# Design review: a helical minibinder against YqjI

This site on YqjI, a transcriptional regulator from Bacillales, mixes aromatic rings with charged side chains, many of them lysine and arginine. A binder has to cover the rings while leaving nearby charges either paired or in contact with water. The binder here is an 83-residue miniprotein that meets the site mainly through its third helix.

Target sequence: MDKELMKGSIDLLLLSLLSQKKLYGYEITKILKEMSMGKYQISEGTLYSALKRLDKKEFITGHWKESESSRRKYYHVTENGQTELERKRECFYFLEKLVQKSAEQF

Starting binder: SNLTPAQRRRFMRLVRRIARRILYIGANGGDDDAFDNDENIDELDAQLQELRDFIASVGADEDEMMDLFWEALDEIADEAEAQ

Predicted structure:
């Protein structure tokens, strides 16, 4: 997986996942690996940094959920985060169209 | 999990060392670029591999132990934010 391209898209991926379901950090790493057929395994440091960045910007929020033997901090997308997700999706879609158009220019 | 007290202490030492590095990188970088520094990523990856090697060496379930790692990391991070 191209590291630079994925670095620019981590926030979009996290917002997209968290808009669909409340998830905790380890779950997110497993889902990203599964979705990518094992080609993308985000490091825990990179994931934690991205979660903190999105939380600081108020695009996601976390809450503790107690289970039988553990506590987990689950994250979900806020209303501001949903707006940012939509903005990022539009930018990504537009970029894809530009790439396609450039391939047809000649 | 069926960790002995000594194994649990070793697990927690590894977890706390990793957590401190993550928090140090975030605090000293001032933004998210600190985690994308190749040297910082390589060191963190080595520490995480040491943790996974320990989990395997004691016959513990990786999913269960990594779940505990994330719980501990979030707890340590919340404590650091509360000052």
């Amino acid at each position: 997986m191209d590291k630079e391209l994925m670095k620019g898209s981590i926030d979009l991926l996290l917002l997209s996942l968290l808009s669909q379901k409340k998830l905790y950090g380890y779950e997110i790493t497993k889902i990203l690996k599964e979705m990518s057929m094992g080609k993308y395994q985000i490091s825990e440091g990179t994931l934690y940094s991205a979660l903190k960045r999105l939380d600081k910007k108020e695009f996601i929020t976390g809450h503790w959920k107690e289970s039988e033997s553990s506590r987990r901090k689950y994250y979900h997308v806020t209303e501001n985060g949903q707006t940012e997700l939509e903005r990022k999706r539009e930018c990504f879609y537009f970029l894809e169209k530009l790439v396609q158009k450039s391939a047809e220019q000649f | 999990s069926n960790l002995t007290p000594a194994q649990r202490r070793r697990f927690m030492r590894l977890v706390r060392r990793i957590a401190r590095r993550i928090l140090y990188i975030g605090a000293n970088g001032g933004d998210d670029d600190a985690f994308d520094n190749d040297e910082n990523i390589d060191e963190l990856d080595a520490q995480l591999q040491e943790l996974r090697d320990f989990i395997a060496s004691v016959g513990a379930d990786e999913d269960e132990m990594m779940d505990l790692f994330w719980e501990a990391l979030d707890e340590i991070a919340d404590e650091a934010e509360a000052q």

All structures and binding effects described here come from computation, not experiment. Each step edits the parent sequence, meaning the best design so far, and is compared with it.

## Helix 3 and the aromatic surface

Step 1, E81M, ranks about level with the starting design. The binder's Glu81, near the end of helix 3, forms a salt bridge with target Lys52, whereas methionine finds no lasting partner. The bridge seems to contribute little, and the parent sequence is unchanged.

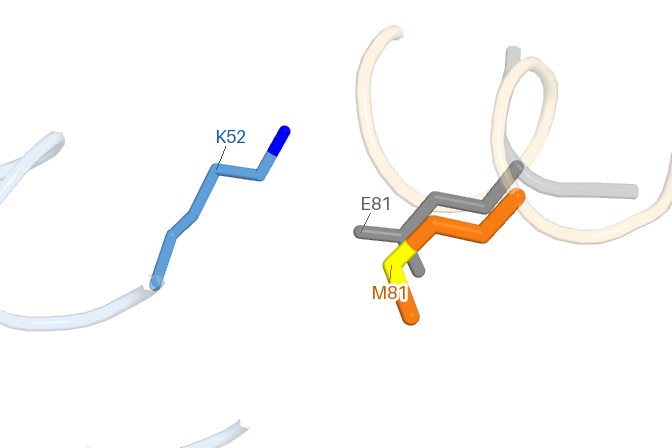
E81M beside target Lys52, with the old side chain in gray, the new one in orange and the target residue in blue. The close-ups each come from a single predicted structure, whose polar contacts are dashed; the text follows the consensus of the predictions, so the two can differ.

Step 2, D74L, ranks higher and is carried forward. The binder's Asp74 lies against target Trp64 and Lys73 and hydrogen-bonds to Tyr75. Leucine gives up that bond, keeps the other neighbours and also reaches target Tyr48. A nonpolar side chain probably suits these rings better than a carboxylate, which is costly to remove from water.

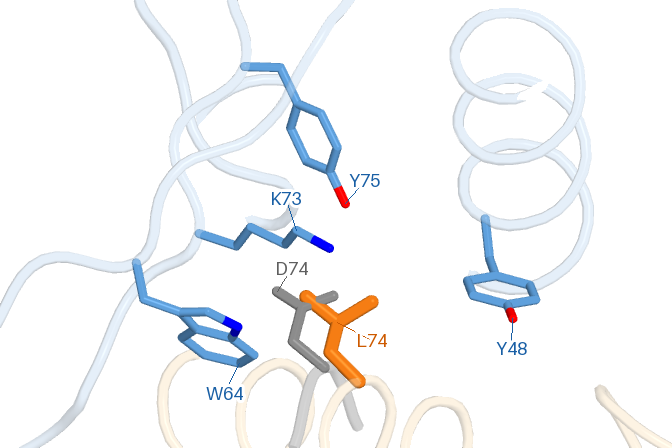
D74L among target Tyr48, Trp64, Lys73 and Tyr75.

With W70H in step 3, predicted binding is far weaker. The binder's Trp70 spans target Gly25, Tyr26, Glu44, Leu47 and Tyr48. The histidine variant cannot be placed reliably on the target, so its contacts are unknown. Its smaller, more polar ring presumably cannot fill the same space, and tryptophan stays.

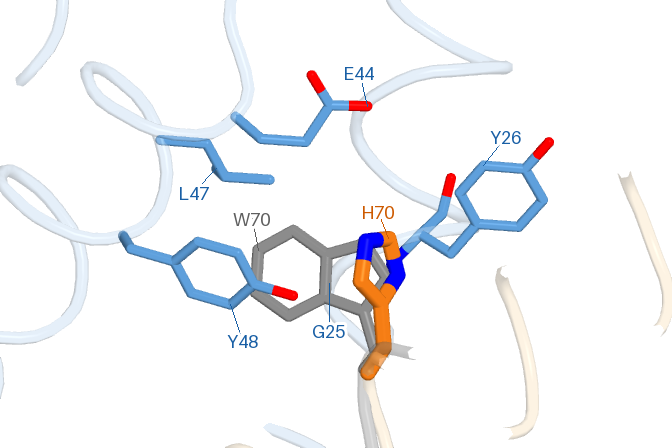
W70H with target Gly25, Tyr26, Glu44, Leu47 and Tyr48.

## The loop after helix 1 and the length of helix 3

Step 4 combines F35S and D63S and scores below the parent sequence. In the binder's loop, Ser35 loses the hold that phenylalanine has on target Gly45 and Ser49. On helix 3, Ser63 keeps the hydrogen bond to target Tyr26 but loses the packing against it and a salt bridge to Lys30. The whole binder also shifts, so the cost cannot be assigned to either edit.

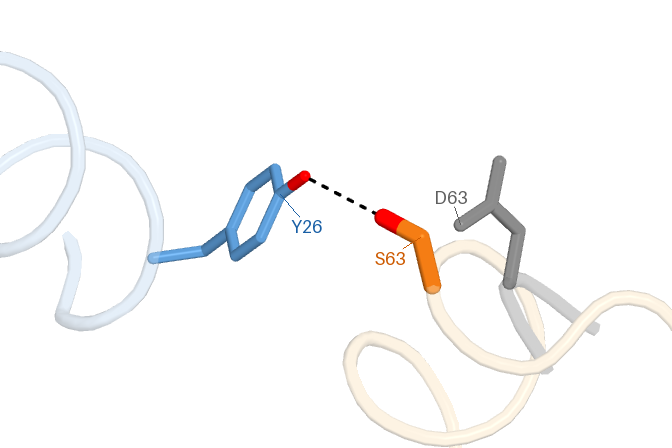
D63S near target Tyr26, with the old binder overlaid on the new pose.

In step 5, L73V ranks lower. The binder's Leu73 rests against target Tyr48, which the shorter valine does not reach. Contacts also rearrange elsewhere, including the loss of binder Asp67's hydrogen bond to target Tyr24. Shorter reach and valine's weaker preference for helices are both plausible causes.

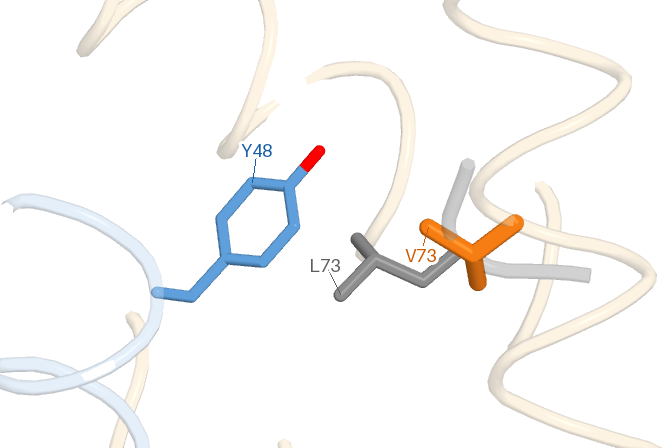
L73V beside target Tyr48.

Step 6 pairs L14K with A77V, and predicted binding is stronger, so both enter the parent sequence. Binder position 14, on helix 1, has no stable contact with the target before or after. On helix 3, Val77 only grazes target Tyr48, which alanine lies against. The binder's loop gains contacts with target Ser49, Lys52 and Arg53 while helix 3 loses others, leaving the improvement without a clear explanation.

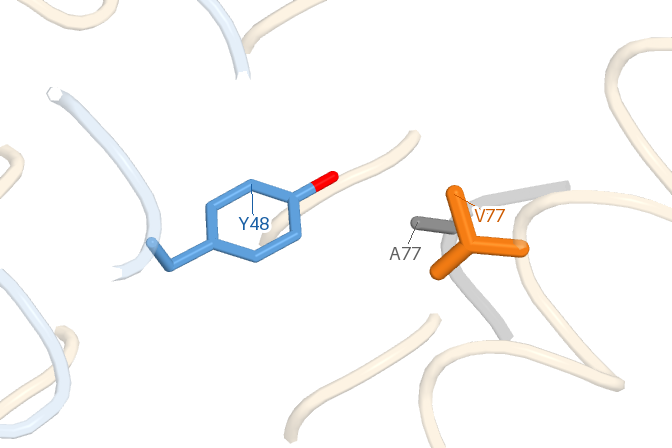
A77V beside target Tyr48.

D31Y and E71D, in step 7, together score above the parent sequence and are kept. In the binder's loop, Tyr31 brushes target Lys56, where aspartate has no regular partner. On helix 3, Glu71 contacts target Ser70 and Arg71, while the shorter Asp71 forms a salt bridge with target Arg72, replacing the one from binder Asp67. That pairing may be better placed, but neither edit is tested alone.

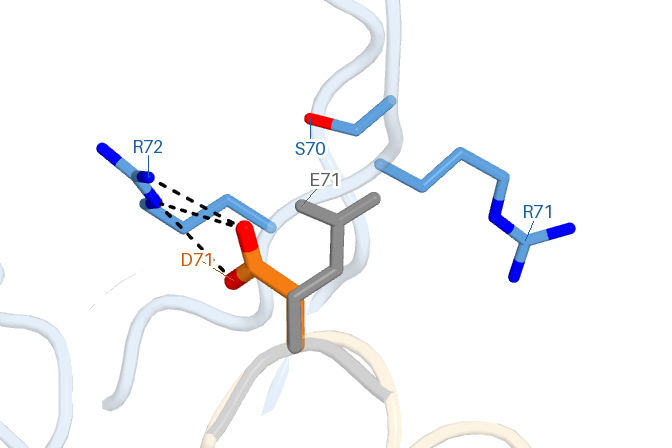
E71D with target Ser70, Arg71 and Arg72.

Step 8, L74V, weakens predicted binding. The binder's Leu74 now touches target Tyr48, Trp64, Lys73 and Tyr75, and valine loses the tyrosines. Nonpolar character alone appears insufficient here: the side chain probably needs leucine's length to bridge the rings.

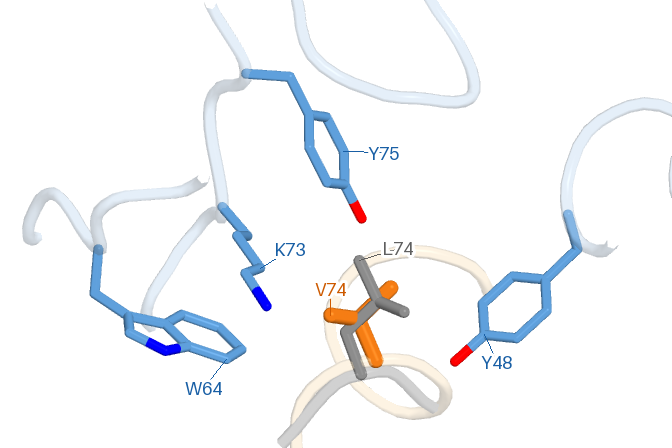
L74V among target Tyr48, Trp64, Lys73 and Tyr75.

Step 9 makes D63M and E75H on helix 3 and ranks lower. The binder's Met63 leans on target Lys30 and lacks aspartate's hydrogen bond to Tyr26. Binder His75 reaches target Trp64, but holds Arg71 by a hydrogen bond in place of a salt bridge. Removing acidic groups beside a basic surface may be the cost, though their shares are unknown.

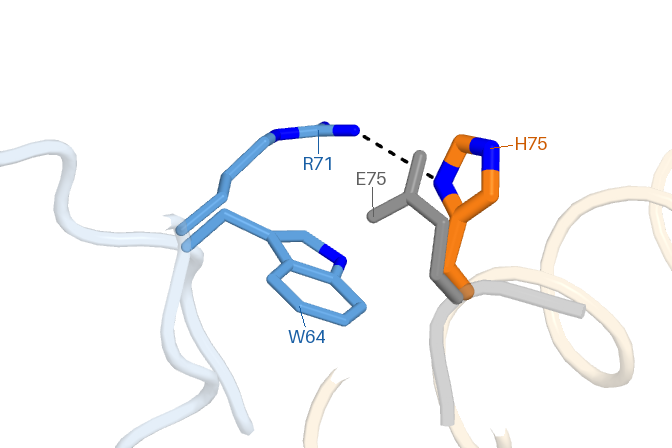
E75H with target Trp64 and Arg71.

F35Q with E75L, in step 10, leaves predicted binding essentially unchanged, and neither is kept. The binder's Gln35 loses phenylalanine's contacts with target Tyr48 and Ser49. Binder Leu75 trades the salt bridge to target Arg71 for contact with Trp64. Either both positions are tolerant, or a gain at one offsets a loss at the other.

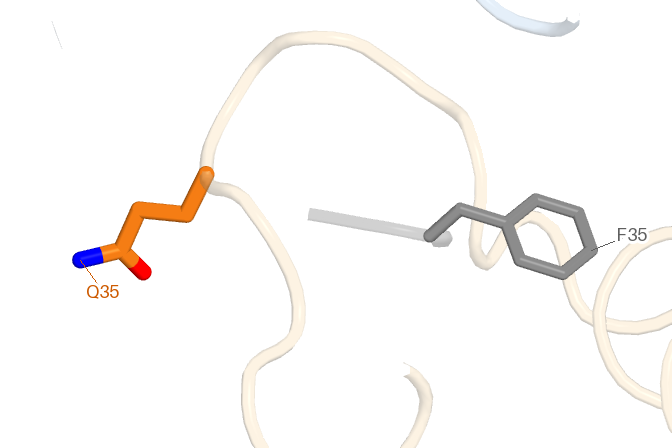
F35Q, with the old binder overlaid on the new pose.

## Helix 2 and the neighbouring stretch of helix 3

Step 11, I41K with D71E, scores far below the parent sequence. On binder helix 2, Ile41 sits against target Thr46, whereas lysine only skims Ser43 and Thr46. Binder Asp38 loses its salt bridge to target Lys7, and binder Asp45 its hydrogen bonds to target Ser43 and Gly45. Meanwhile, binder Glu71 returns from target Arg72 to Ser70 and Arg71. Both changes could contribute.

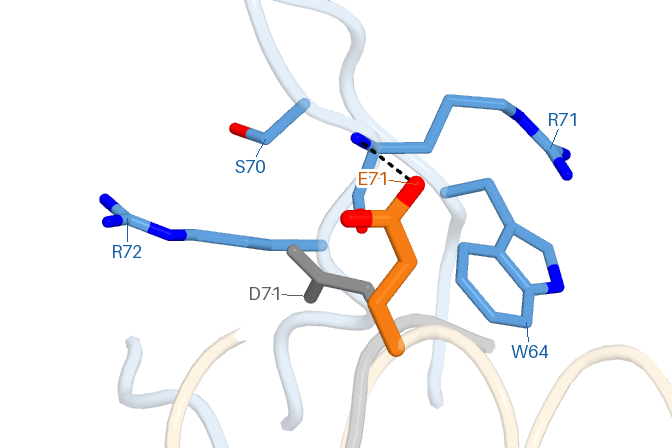
D71E with target Trp64, Ser70, Arg71 and Arg72.

Predicted binding is weaker with D67F in step 12. On helix 3, the binder's Asp67 hydrogen-bonds to target Tyr24 and lies beside Arg72. Phenylalanine touches target Tyr24 and Tyr26 but offers neither the bond nor the charge, suggesting that ring contact is a poor exchange here.

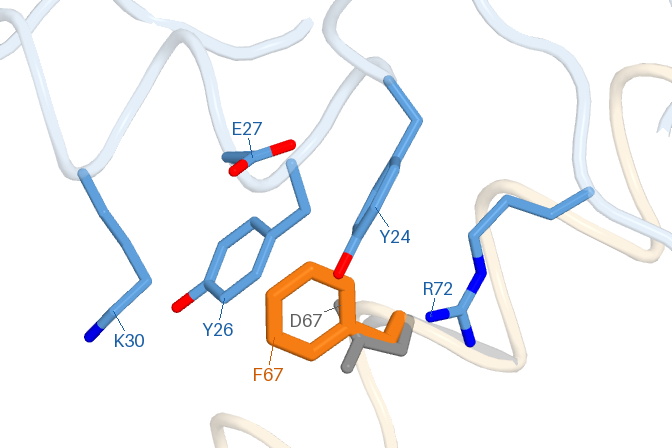
D67F with target Tyr24, Tyr26, Glu27, Lys30 and Arg72.

Step 13, M66Y, ranks lower. The binder's Met66, a turn before Trp70, touches target Tyr26 and Glu44, while tyrosine keeps only Tyr26. A flexible chain may follow this surface better than a rigid ring.

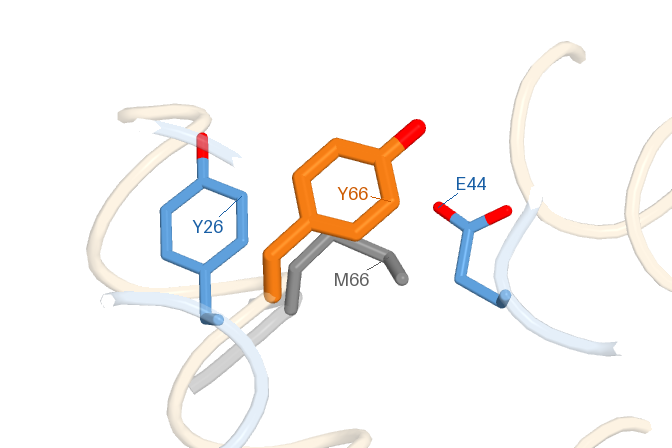
M66Y beside target Tyr26 and Glu44.

In step 14, I41Y and E62Q rank far lower. Binder position 62 makes only glancing contact with target Tyr26 in either form. Binder Tyr41 leaves target Thr46 to hydrogen-bond with Ser49, and helix 2 loses its links to target Lys7 and the Gly45 backbone. The contacts point toward the bulky tyrosine, although the pair does not isolate it.

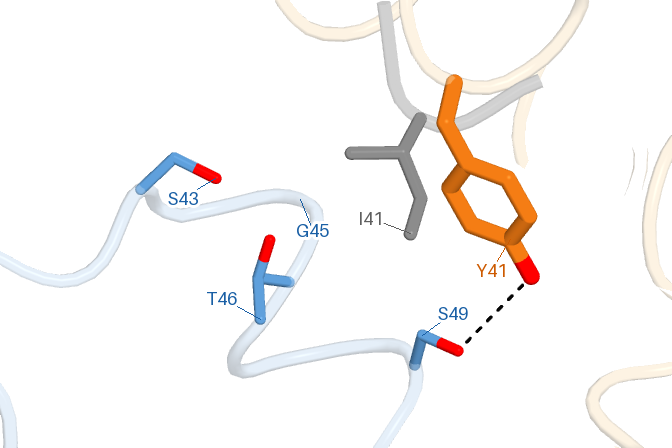
I41Y with target Ser43, Gly45, Thr46 and Ser49.

Step 15, L48S, scores on a par with the parent sequence, which keeps leucine. Serine at this helix 2 position maintains contact with target Glu44 and adds a hydrogen bond, perhaps compensating for its smaller size. Binder Trp70 loses touch with target Leu51, as in steps 9 and 12 to 14, so that loss alone is unlikely to explain those declines.

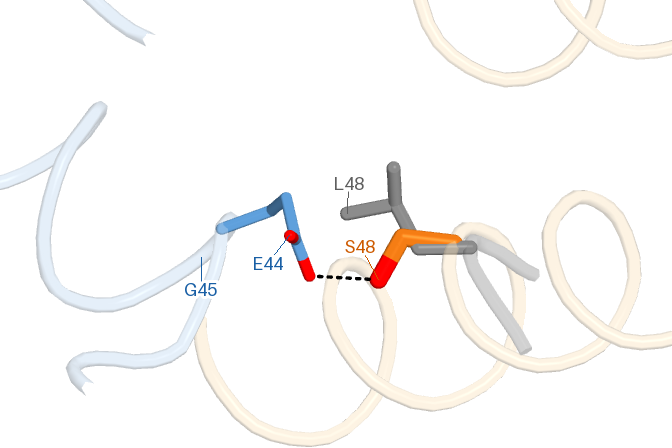
L48S beside target Glu44 and Gly45.

Step 16 joins I41E to L74D, and predicted binding is weaker. Binder Glu41 forms a salt bridge with target Lys7 and a hydrogen bond with Thr46, but binder Asp45 loses its bond to target Gly45. Binder Asp74 hydrogen-bonds to target Tyr48 in place of leucine's packing against the tyrosines. Step 2 suggests that this reversal accounts for at least part of the drop.

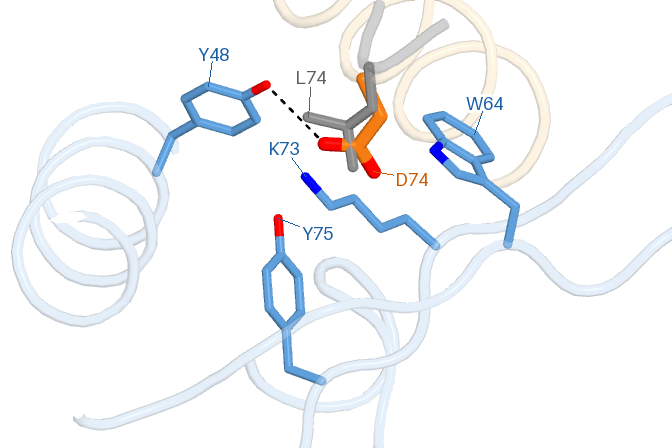
L74D among target Tyr48, Trp64, Lys73 and Tyr75.

## Around the target helix bearing Tyr48

I22F and I41E, in step 17, score below the parent sequence. On binder helix 1, Phe22 keeps isoleucine's contact with target Tyr48 and adds Gly45. Binder Glu41 leaves target Thr46 to pair with Lys3, and helix 2 loses its polar links to target Lys7, Ser43 and Gly45. Those losses may outweigh the new contacts, whichever edit causes them.

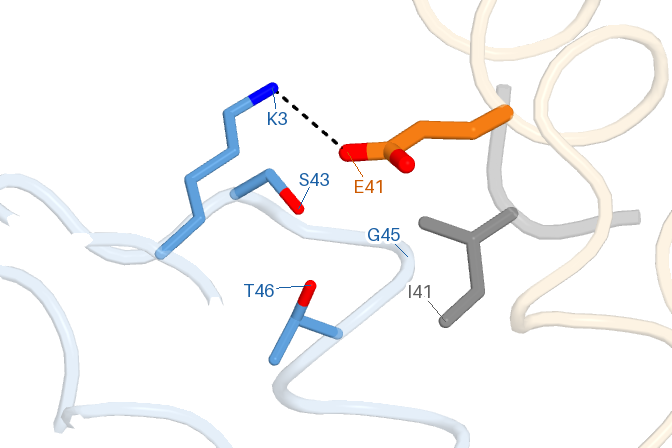
I41E with target Lys3, Ser43, Gly45 and Thr46.

Step 18, F35W, ranks about the same and is not adopted. In the binder's loop, tryptophan keeps target Tyr48 and Ser49 and extends to Lys52 and Arg53, while its backbone hydrogen bond moves from Ser49 to Arg53. The wider coverage brings no predicted benefit.

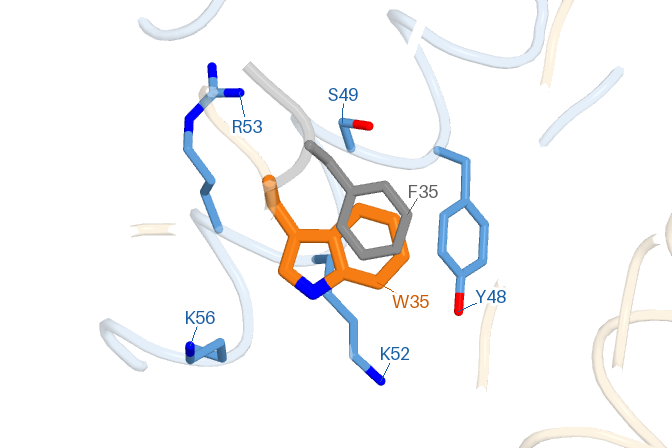
F35W with target Tyr48, Ser49, Lys52, Arg53 and Lys56.

## The interface as a whole

The best design is the parent sequence established in step 7. It carries L14K, D31Y, E71D, D74L and A77V, ranks far higher than the start, and has a confidently predicted interface.

Final binder: SNLTPAQRRRFMRKVRRIARRILYIGANGGYDDAFDNDENIDELDAQLQELRDFIASVGADEDEMMDLFWDALLEIVDEAEAQ

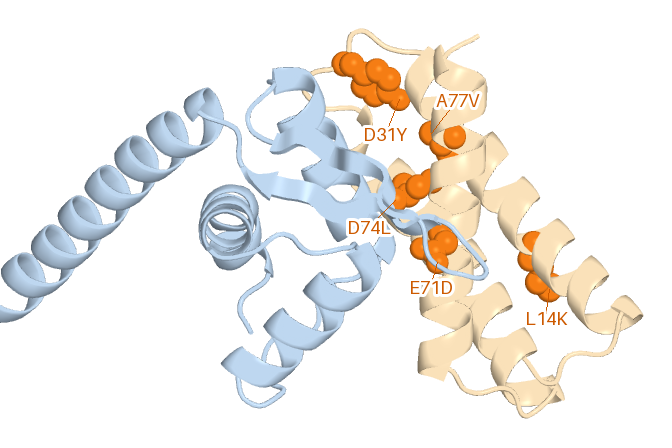
The final complex, with the target in pale blue, the binder in pale orange and side chains that differ from the start as orange spheres.

The predictions favor large nonpolar side chains at the centre of binder helix 3. Trp70 covers the surface between target Tyr26 and Tyr48, and binder Leu74 links target Tyr48 to Trp64 and Tyr75. D74L is the only improvement isolated as a single edit. Histidine at binder position 70, aspartate or valine at 74, valine at 73 and tyrosine at 66 in place of methionine all rank lower.

Around that centre, the predictions favor acidic binder residues: Asp67 toward target Tyr24 and, on the weaker evidence of paired edits, Asp63 toward target Tyr26 and Asp71 toward target Arg72. On helix 2 they favor Ile41, flanked by the polar contacts of Asp38 and Asp45. Every variant with a charged or aromatic residue at 41 ranks lower, though each carries another edit.

Binder positions 35, 48 and 81 each accept a substitution with little predicted effect. Overall, the modelled target prefers nonpolar side chains long enough to reach its central rings, with acidic partners at the rim, and it disfavors shrinking that centre or replacing Asp67 with aromatic bulk.